# An antibody Fv against a BolA family regulator

Let's begin with the surface that the binder covered: a stretch of β-strands, the loops around them and a short piece of helix. It belonged to a BolA family transcriptional regulator from Hahellaceae, possibly just one domain of that protein. Nothing here was measured, and every structure and binding effect was a computational prediction.

The target sequence: MNLNQLKARQDELQHINIITNEGDIYLVEAAFADHTELLVNDNGSPRTYAGVYHVKESLESLRIPAYKLVFDSPYEEI

The starting Fv: VH: QVQLVQSGSEVKKPGASVTVSCKASGYTFTRYAIHWVRQAPGQGLEWIGWINPDDGNTNYGQKFEDRVSMTRETSISTAYMELRSLRSDDTAVYYCLTILFTGGLMIPYWGQGTLVTVSS VL: DIQMTQSPSTLSASVGDRVTITCRASQTVYFFLAWYQQKPGKAPNILIYKAKDVKNGVPARFSGGGSGTEFTLTISGLQPDDFATYYCQQLFDLPFTFGQGTKVEIK

Folding the sequences together gives this model.
């Protein structure tokens, strides 16, 4: 989903997952009751951020219930 | 199950147009883009463009911008790709695909492919 | 556009061999890389997504490596069913470009 779609559906939102692998880029997932959706640019490519602050700044106009930081690290895959 | 089912093979003459359909099932059609890709005989995969099924917005590869149109009908979860002014080097298998971005996963699902043959 | 370059273009191998296919991106795609297997007359089948995550049901002999600009697909103990063409695809930025393919053939 893009930002406009997230804005239109923000009342269904349960939380935002902020996902990073090694802290070099950050992705955003919108978490709903039965699924999650990756935040994408208007062109459909993954929307990336340099840090958690940049994610929160990008979403500051929305009513975000909670943020969760998720590490998708190689060290978690044995 | 996520499934993309495409229309049957087509034989066309140069200068004609073709429309390939892609019917989606097993997920919410409007949530994920439909990408179109082709593969000429013995060749690699070439990206054509995409459509956002929610709003109908499209982005086409520069090579195809003047000749391609992508549309959808949300009531039947179906995407369409029209390629106009066909020429012999448009002979290829045309695929639709979707990429489900969920739970930190990026899972592509492909249609079975549609052979379009352009013969002079 | 992000150029994806595979090497080798063709690979001759025997059953039981360990083979490695390399995919190189012209700029970082981080971990946004998928590997496909394609057999003649069929659509590509996903093997690996997120560079290293093997799809459920794919044999354990398939593994993915790398990130950023350099990626590998490794088949440990090649089987008859593995003779196919393999493609990488970046999923970081549009257009989602493919490598040119690597054909794995019987020696």
């Amino acid at each position: 989903m893009n930002l406009n779609q997230l804005k239109a559906r923000q009342d269904e939102l349960q939380h935002i997952n902020i996902i990073t692998n090694e802290g070099d880029i950050y992705l955003v997932e919108a978490a709903f009751a039965d699924h999650t959706e990756l935040l994408v640019n208007d062109n459909g490519s993954p929307r990336t951020y340099a840090g958690v602050y940049h994610v929160k700044e990008s979403l500051e106009s929305l009513r975000i219930p909670a943020y969760k930081l998720v590490f998708d690290s190689p060290y978690e895959e044995i | 199950q996520v499934q993309l089912v495409q229309s049957g093979s087509e034989v066309k003459k140069p200068g004609a147009s073709v429309t390939v359909s892609c019917k989606a099932s097993g997920y919410t059609f409007t949530r994920y883009a439909i990408h179109w890709v082709r593969q000429a005989p013995g060749q690699g995969l070439e990206w054509i463009g995409w459509i956002n099924p929610d709003d109908g917005n499209t982005n086409y590869g520069q090579k195809f911008e003047d000749r391609v149109s992508m549309t959808r009908e949300t009531s039947i979860s179906t995407a369409y790709m029209e390629l106009r002014s066909l020429r012999s080097d448009d002979t290829a298998v045309y695929y639709c695909l979707t990429i489900l971005f969920t739970g930190g996963l990026m899972i592509p699902y492909w249609g079975q492919g549609t052979l379009v043959t352009v013969s002079s | 556009d992000i150029q994806m370059t595979q090497s080798p273009s063709t690979l001759s191998a025997s059953v039981g061999d360990r083979v490695t296919i390399t995919c190189r991106a012209s700029q970082t795609v981080y971990f946004f890389l998928a590997w496909y297997q394609q057999k003649p007359g069929k659509a590509p089948n996903i093997l690996i997504y997120k560079a290293k995550d093997v799809k459920n049901g794919v044999p354990a002999r398939f593994s993915g490596g790398g990130s950023g600009t350099e990626f590998t697909l490794t088949i440990s103990g090649l089987q008859p069913d593995d003779f196919a063409t393999y493609y990488c695809q970046q999923l970081f930025d549009l257009p989602f470009t493919f490598g040119q393919g690597t054909k794995v053939e019987i020696k």

I'll mark binder residues HC for heavy chain or LC for light chain, numbered sequentially along each; unmarked residues are the target's. Each candidate was built on the incumbent, the best design so far, and compared with it.

## CDR-H2 and CDR-H3

We began with HC N52L in CDR-H2. The starting design had no reliable pose, so the asparagine had no contacts to speak of. The model suggested that the mutation left affinity where it was. With leucine, the Fv still found no definite seat.

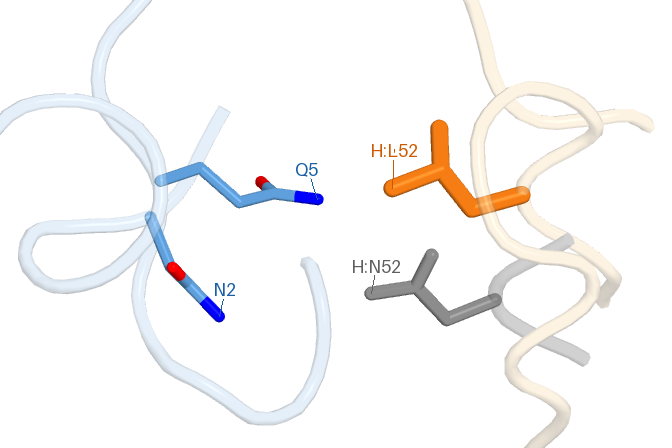
HC N52L near target N2 and Q5, with the old side chain in gray, the new one in orange and target residues in blue. These views use one predicted model apiece and draw its polar contacts as dashes; some don't hold up in repeat predictions, and the text doesn't count them.

HC T102N changed a CDR-H3 threonine whose partners were equally unknown. This variant was annotated as affinity-preserving in the prediction. The pose remained uncertain, so the exchange of polar residues told us little.

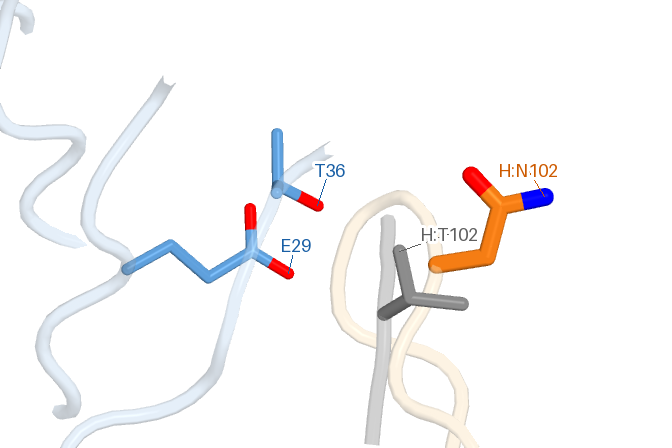
HC T102N beside target E29 and T36.

HC D54H removed a negative charge from CDR-H2, again with no trustworthy contacts to start from. With it, the binder might well bind just as before, the model indicated. No dependable pose emerged, and the starting design remained the incumbent.

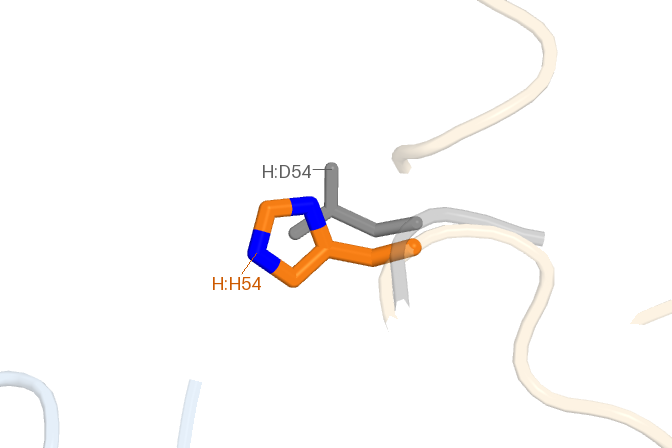
HC D54H, with the old binder overlaid on the new pose and no target residue near enough to draw.

HC G103N replaced a CDR-H3 glycine, likewise without assigned partners. Predicted binding far surpassed that of the incumbent, and this candidate took over. Now we had a credible pose. The asparagine rested against target H35 and hydrogen-bonded to T36 backbone to backbone, backbone to side chain, and side chain to backbone. I infer that it both steadied a flexible loop and supplied an amide suited to the exposed edge of a strand.

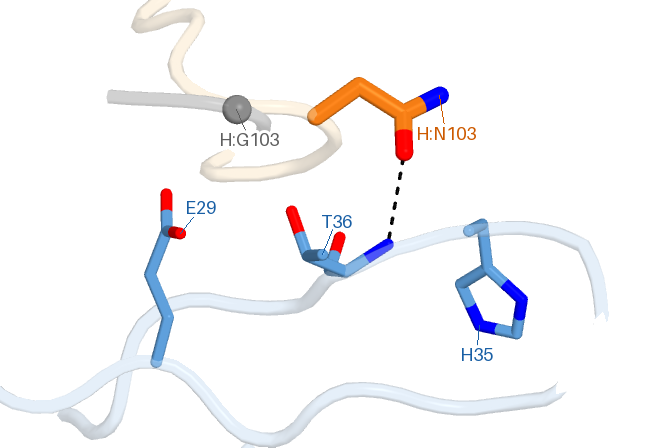
HC G103N with target E29, H35 and T36.

## CDR-L1 and CDR-H1

LC F32L trimmed a CDR-L1 ring that lay against target L27 and P46. If it was introduced, the model forecast, binding would stay about the same. Leucine kept only P46, but LC F31 picked up N21 and I25, and LC F92 reached T48. Those neighbors may have compensated. The incumbent stayed.

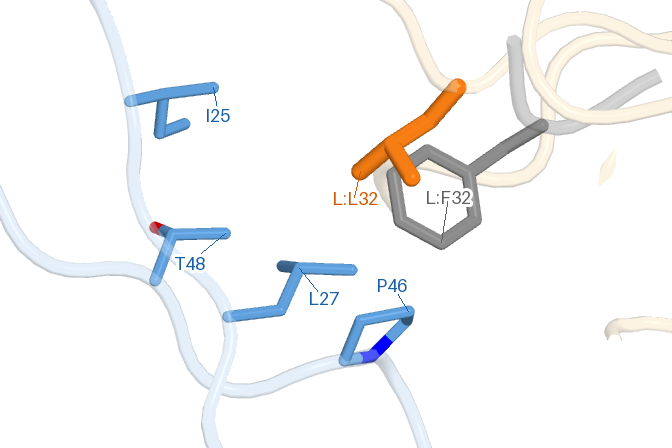
LC F32L among target I25, L27, P46 and T48.

HC T30H altered a CDR-H1 residue whose backbone hydrogen-bonded to target Q5. The model suggested that affinity was essentially unchanged, and the mutation was dropped. Histidine only grazed Q5, and HC R31 stopped packing against E37, while LC S67 met Y75 and LC F92 met T48. Small losses and gains perhaps canceled.

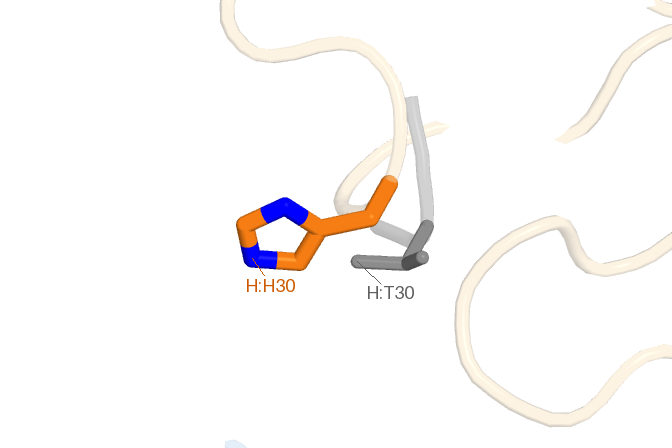
HC T30H, with no target residue close enough to appear.

LC Y30K replaced a CDR-L1 tyrosine that leaned on target D24 and I25. The prediction annotated this variant as strongly affinity-lowering, and it was discarded. The pose itself became unreliable. You might expect lysine to suit a nearby aspartate, but the broad ring against I25 was probably worth more than a flexible positive charge.

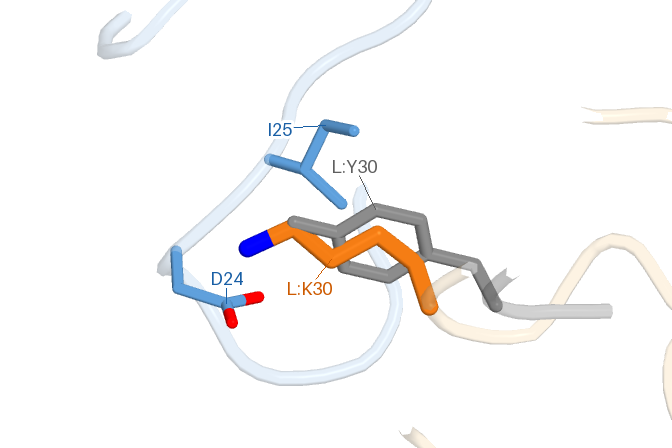
LC Y30K next to target D24 and I25.

## CDR-H3 and CDR-L3

HC F101Y added a hydroxyl to a CDR-H3 ring that touched target L38, V40 and P46, while its backbone paired with that of L38. With this mutation, the model indicated, the binder might well bind more avidly, and it became the incumbent. Tyrosine kept the backbone pairing and the packing on L38 and V40, gave up P46, and hydrogen-bonded to the backbone of G44. The likely benefit was a polar anchor at the rim of a hydrophobic patch.

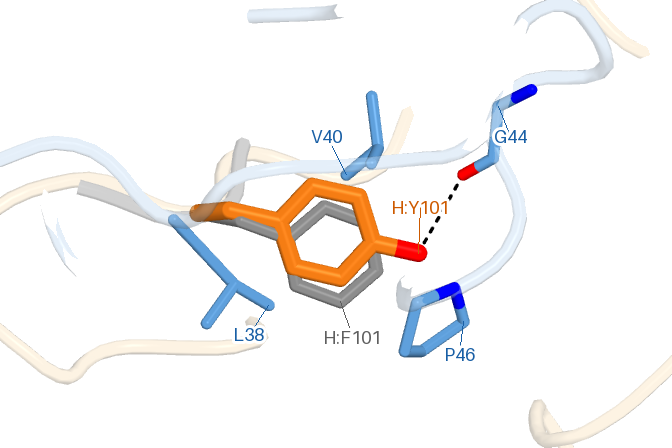
HC F101Y with target L38, V40, G44 and P46.

The next candidate combined HC G104H and LC L94V. The CDR-H3 glycine had hydrogen-bonded through its backbone to target E29, and the CDR-L3 leucine had rested on N43. Modeled binding surpassed that of the incumbent, so both mutations were carried forward. Histidine bonded to E29 through its side chain and touched P74, while valine stayed on N43. Elsewhere, HC Y32 gained a hydrogen bond to E37, HC A33 packed against N43, and HC H35 bonded to the backbone of N43. A histidine donor plausibly suited the glutamate, but neither mutation was tried alone, so we couldn't divide the credit.

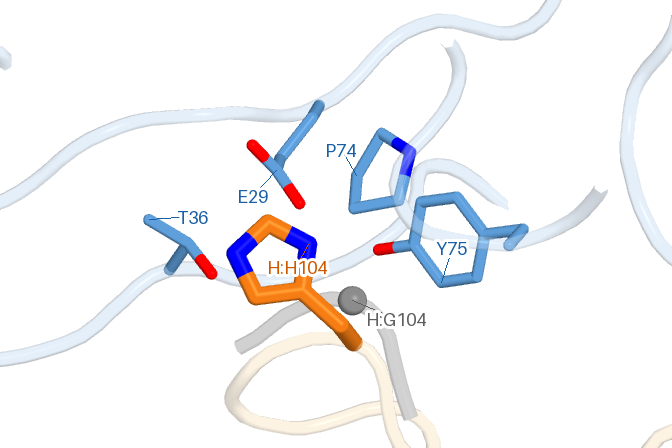
HC G104H with target E29, T36, P74 and Y75.

LC F96W enlarged a CDR-L3 ring that sat against target S45. If tryptophan went in, binding was expected to stay about the same. The new ring lay on G44 instead, and LC F92 gained T48. Extra bulk apparently bought little against this loop, and the phenylalanine was retained.

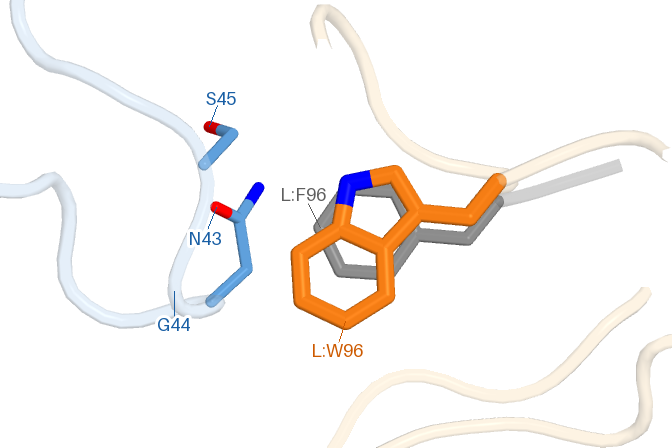
LC F96W beside target N43, G44 and S45.

HC H104I replaced the histidine that bonded to target E29 and touched P74. The model suggested that this left affinity far lower than before, and the incumbent stood. The pose shifted. Isoleucine packed against I19, L27 and D72, holding E29 only through its backbone. HC M106 found P46 and LC K50 formed a salt bridge with D72, but the contacts of HC T30 with Q5, HC Y32 with E37 and HC A33 with N43 disappeared. Glycine had managed without a polar side chain, so I suspect that branched, greasy bulk beside the glutamate pushed the Fv out of place.

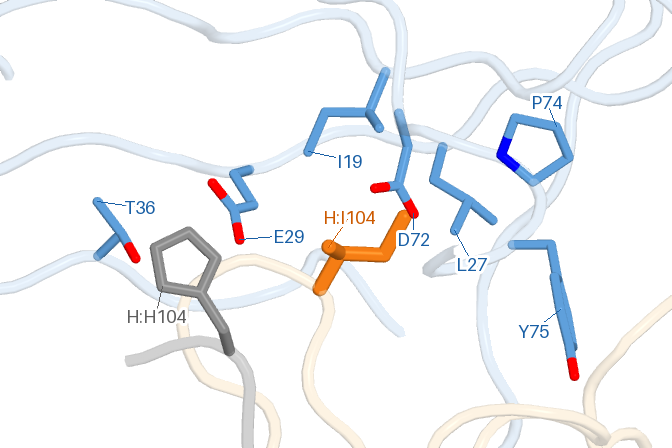
HC H104I among target I19, L27, E29, D72 and P74.

LC D93N neutralized a CDR-L3 aspartate that merely brushed target S45. The variant was annotated as affinity-preserving by the model, and it was not kept. Asparagine brushed S45 just as lightly, and HC M106 gained Y75. The charge at this peripheral position seemed to matter little.

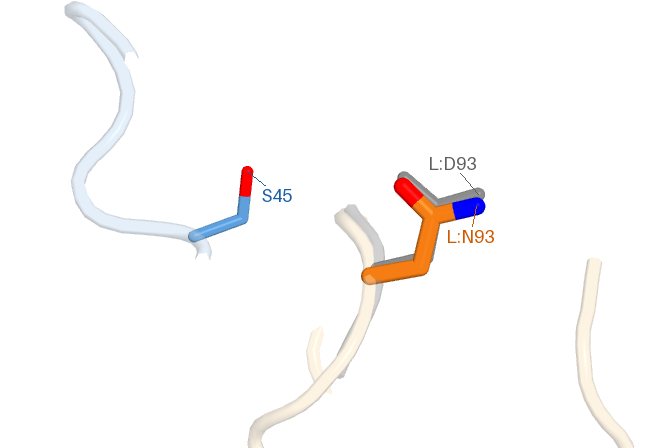
LC D93N near target S45.

## CDR-H1, CDR-H3 and CDR-L3

HC R31S removed a CDR-H1 arginine that packed against target E37 and formed a salt bridge with it, but also sat close to the positive R9. With serine, the binder might well bind more avidly, according to the prediction, and this became the incumbent. Serine packed against M1 and paired backbones with N2. The backbone of HC T30 switched from Q5 to N2, and HC Y32 packed on M1 and bonded to its backbone, although HC Y101 lost some packing on G44. Relieving repulsion and making room for the target's N-terminus probably outweighed the salt bridge.

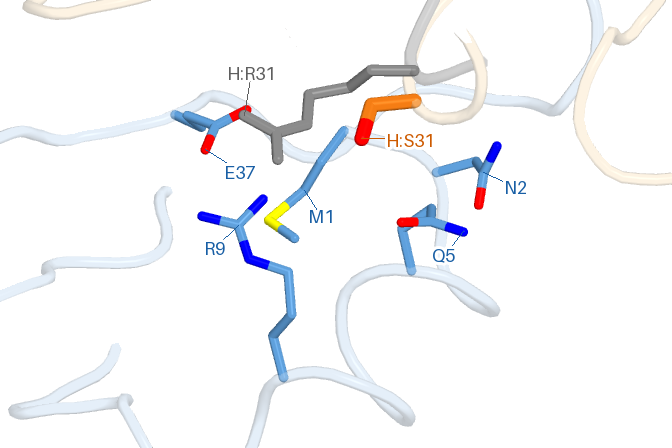
HC R31S with target M1, N2, Q5, R9 and E37.

HC N103T came together with LC F96N. The asparagine had held target H35 and T36, and the phenylalanine had covered G44 and S45. Computed binding trailed far behind that of the incumbent, and neither mutation survived. In a shifted pose, threonine made only a backbone hydrogen bond to E29, and the new LC asparagine had no lasting partner. Fresh contacts with N43, T48 and D72 appeared, but HC S31 lost M1 and N2, and HC T30 lost N2. Losing the T36 bonds, the aromatic cover, or both could have been responsible.

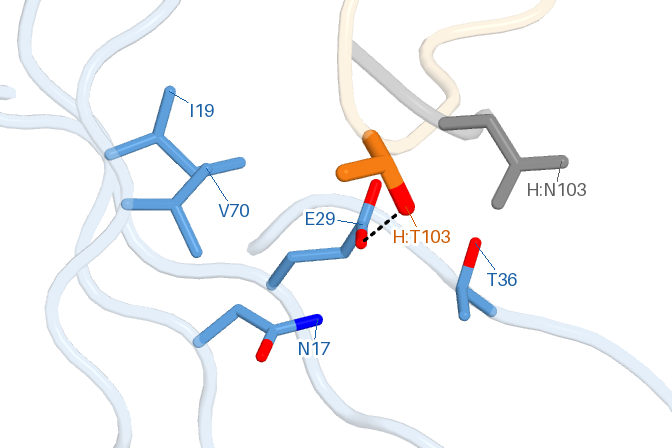
HC N103T near target N17, I19, E29, T36 and V70, with the old binder overlaid on the new pose.

HC T102G stripped away a side chain that rested on target H35. If it was introduced, the model predicted, binding would weaken greatly, so threonine stayed. Glycine hardly reached E29 and T36, and again the hold of HC T30 and HC S31 on the N-terminus was lost. Glycine likely both removed packing and loosened CDR-H3. Asparagine had seemed neutral here, but only in a design without a reliable pose.

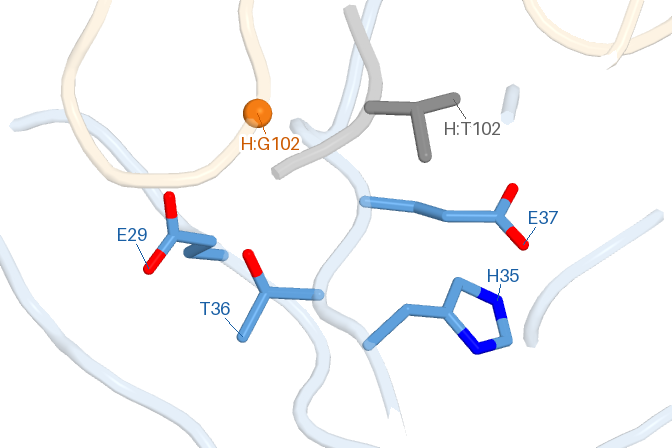
HC T102G with target E29, H35, T36 and E37.

## The whole interface

The best design overall carried HC R31S, HC F101Y, HC G103N, HC G104H and LC L94V. It had a confidently modeled interface and was predicted to bind far better than the start.

Its sequence: VH: QVQLVQSGSEVKKPGASVTVSCKASGYTFTSYAIHWVRQAPGQGLEWIGWINPDDGNTNYGQKFEDRVSMTRETSISTAYMELRSLRSDDTAVYYCLTILYTNHLMIPYWGQGTLVTVSS VL: DIQMTQSPSTLSASVGDRVTITCRASQTVYFFLAWYQQKPGKAPNILIYKAKDVKNGVPARFSGGGSGTEFTLTISGLQPDDFATYYCQQLFDVPFTFGQGTKVEIK

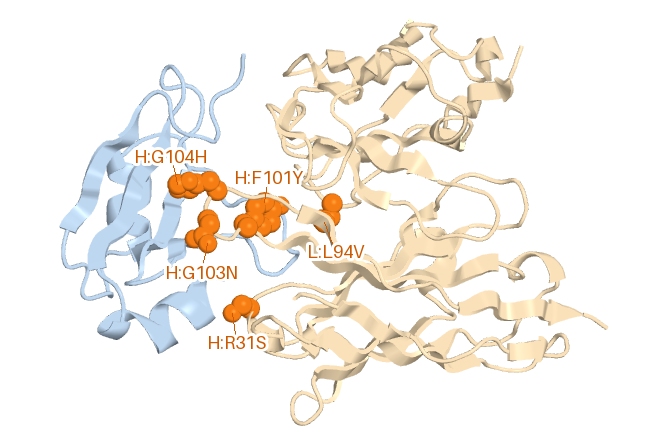
The final complex, with the target in pale blue, the binder in pale orange and side chains that differ from the start as orange spheres.

So what did this target want? Above all, the predictions favored a CDR-H3 fitted to its strands: tyrosine at HC 101 to cover L38 and V40 and reach G44, threonine at HC 102 against H35, asparagine at HC 103 bonding to T36, and a polar residue such as histidine at HC 104 for E29. Around that core, they favored a small, uncharged residue at HC 31 beside the N-terminus and an aromatic at LC 30 against D24 and I25. LC 32 accepted leucine, LC 96 either ring tested, and LC 93 the loss of its charge.

The predictions argued against lysine at LC 30, arginine at HC 31 near R9, glycine at HC 102 or HC 103, isoleucine at HC 104, and the pairing of HC N103T with LC F96N. Here, hydrogen bonds to the target's backbone, supported by aromatic packing, looked a better bet than positive charges placed beside its acids.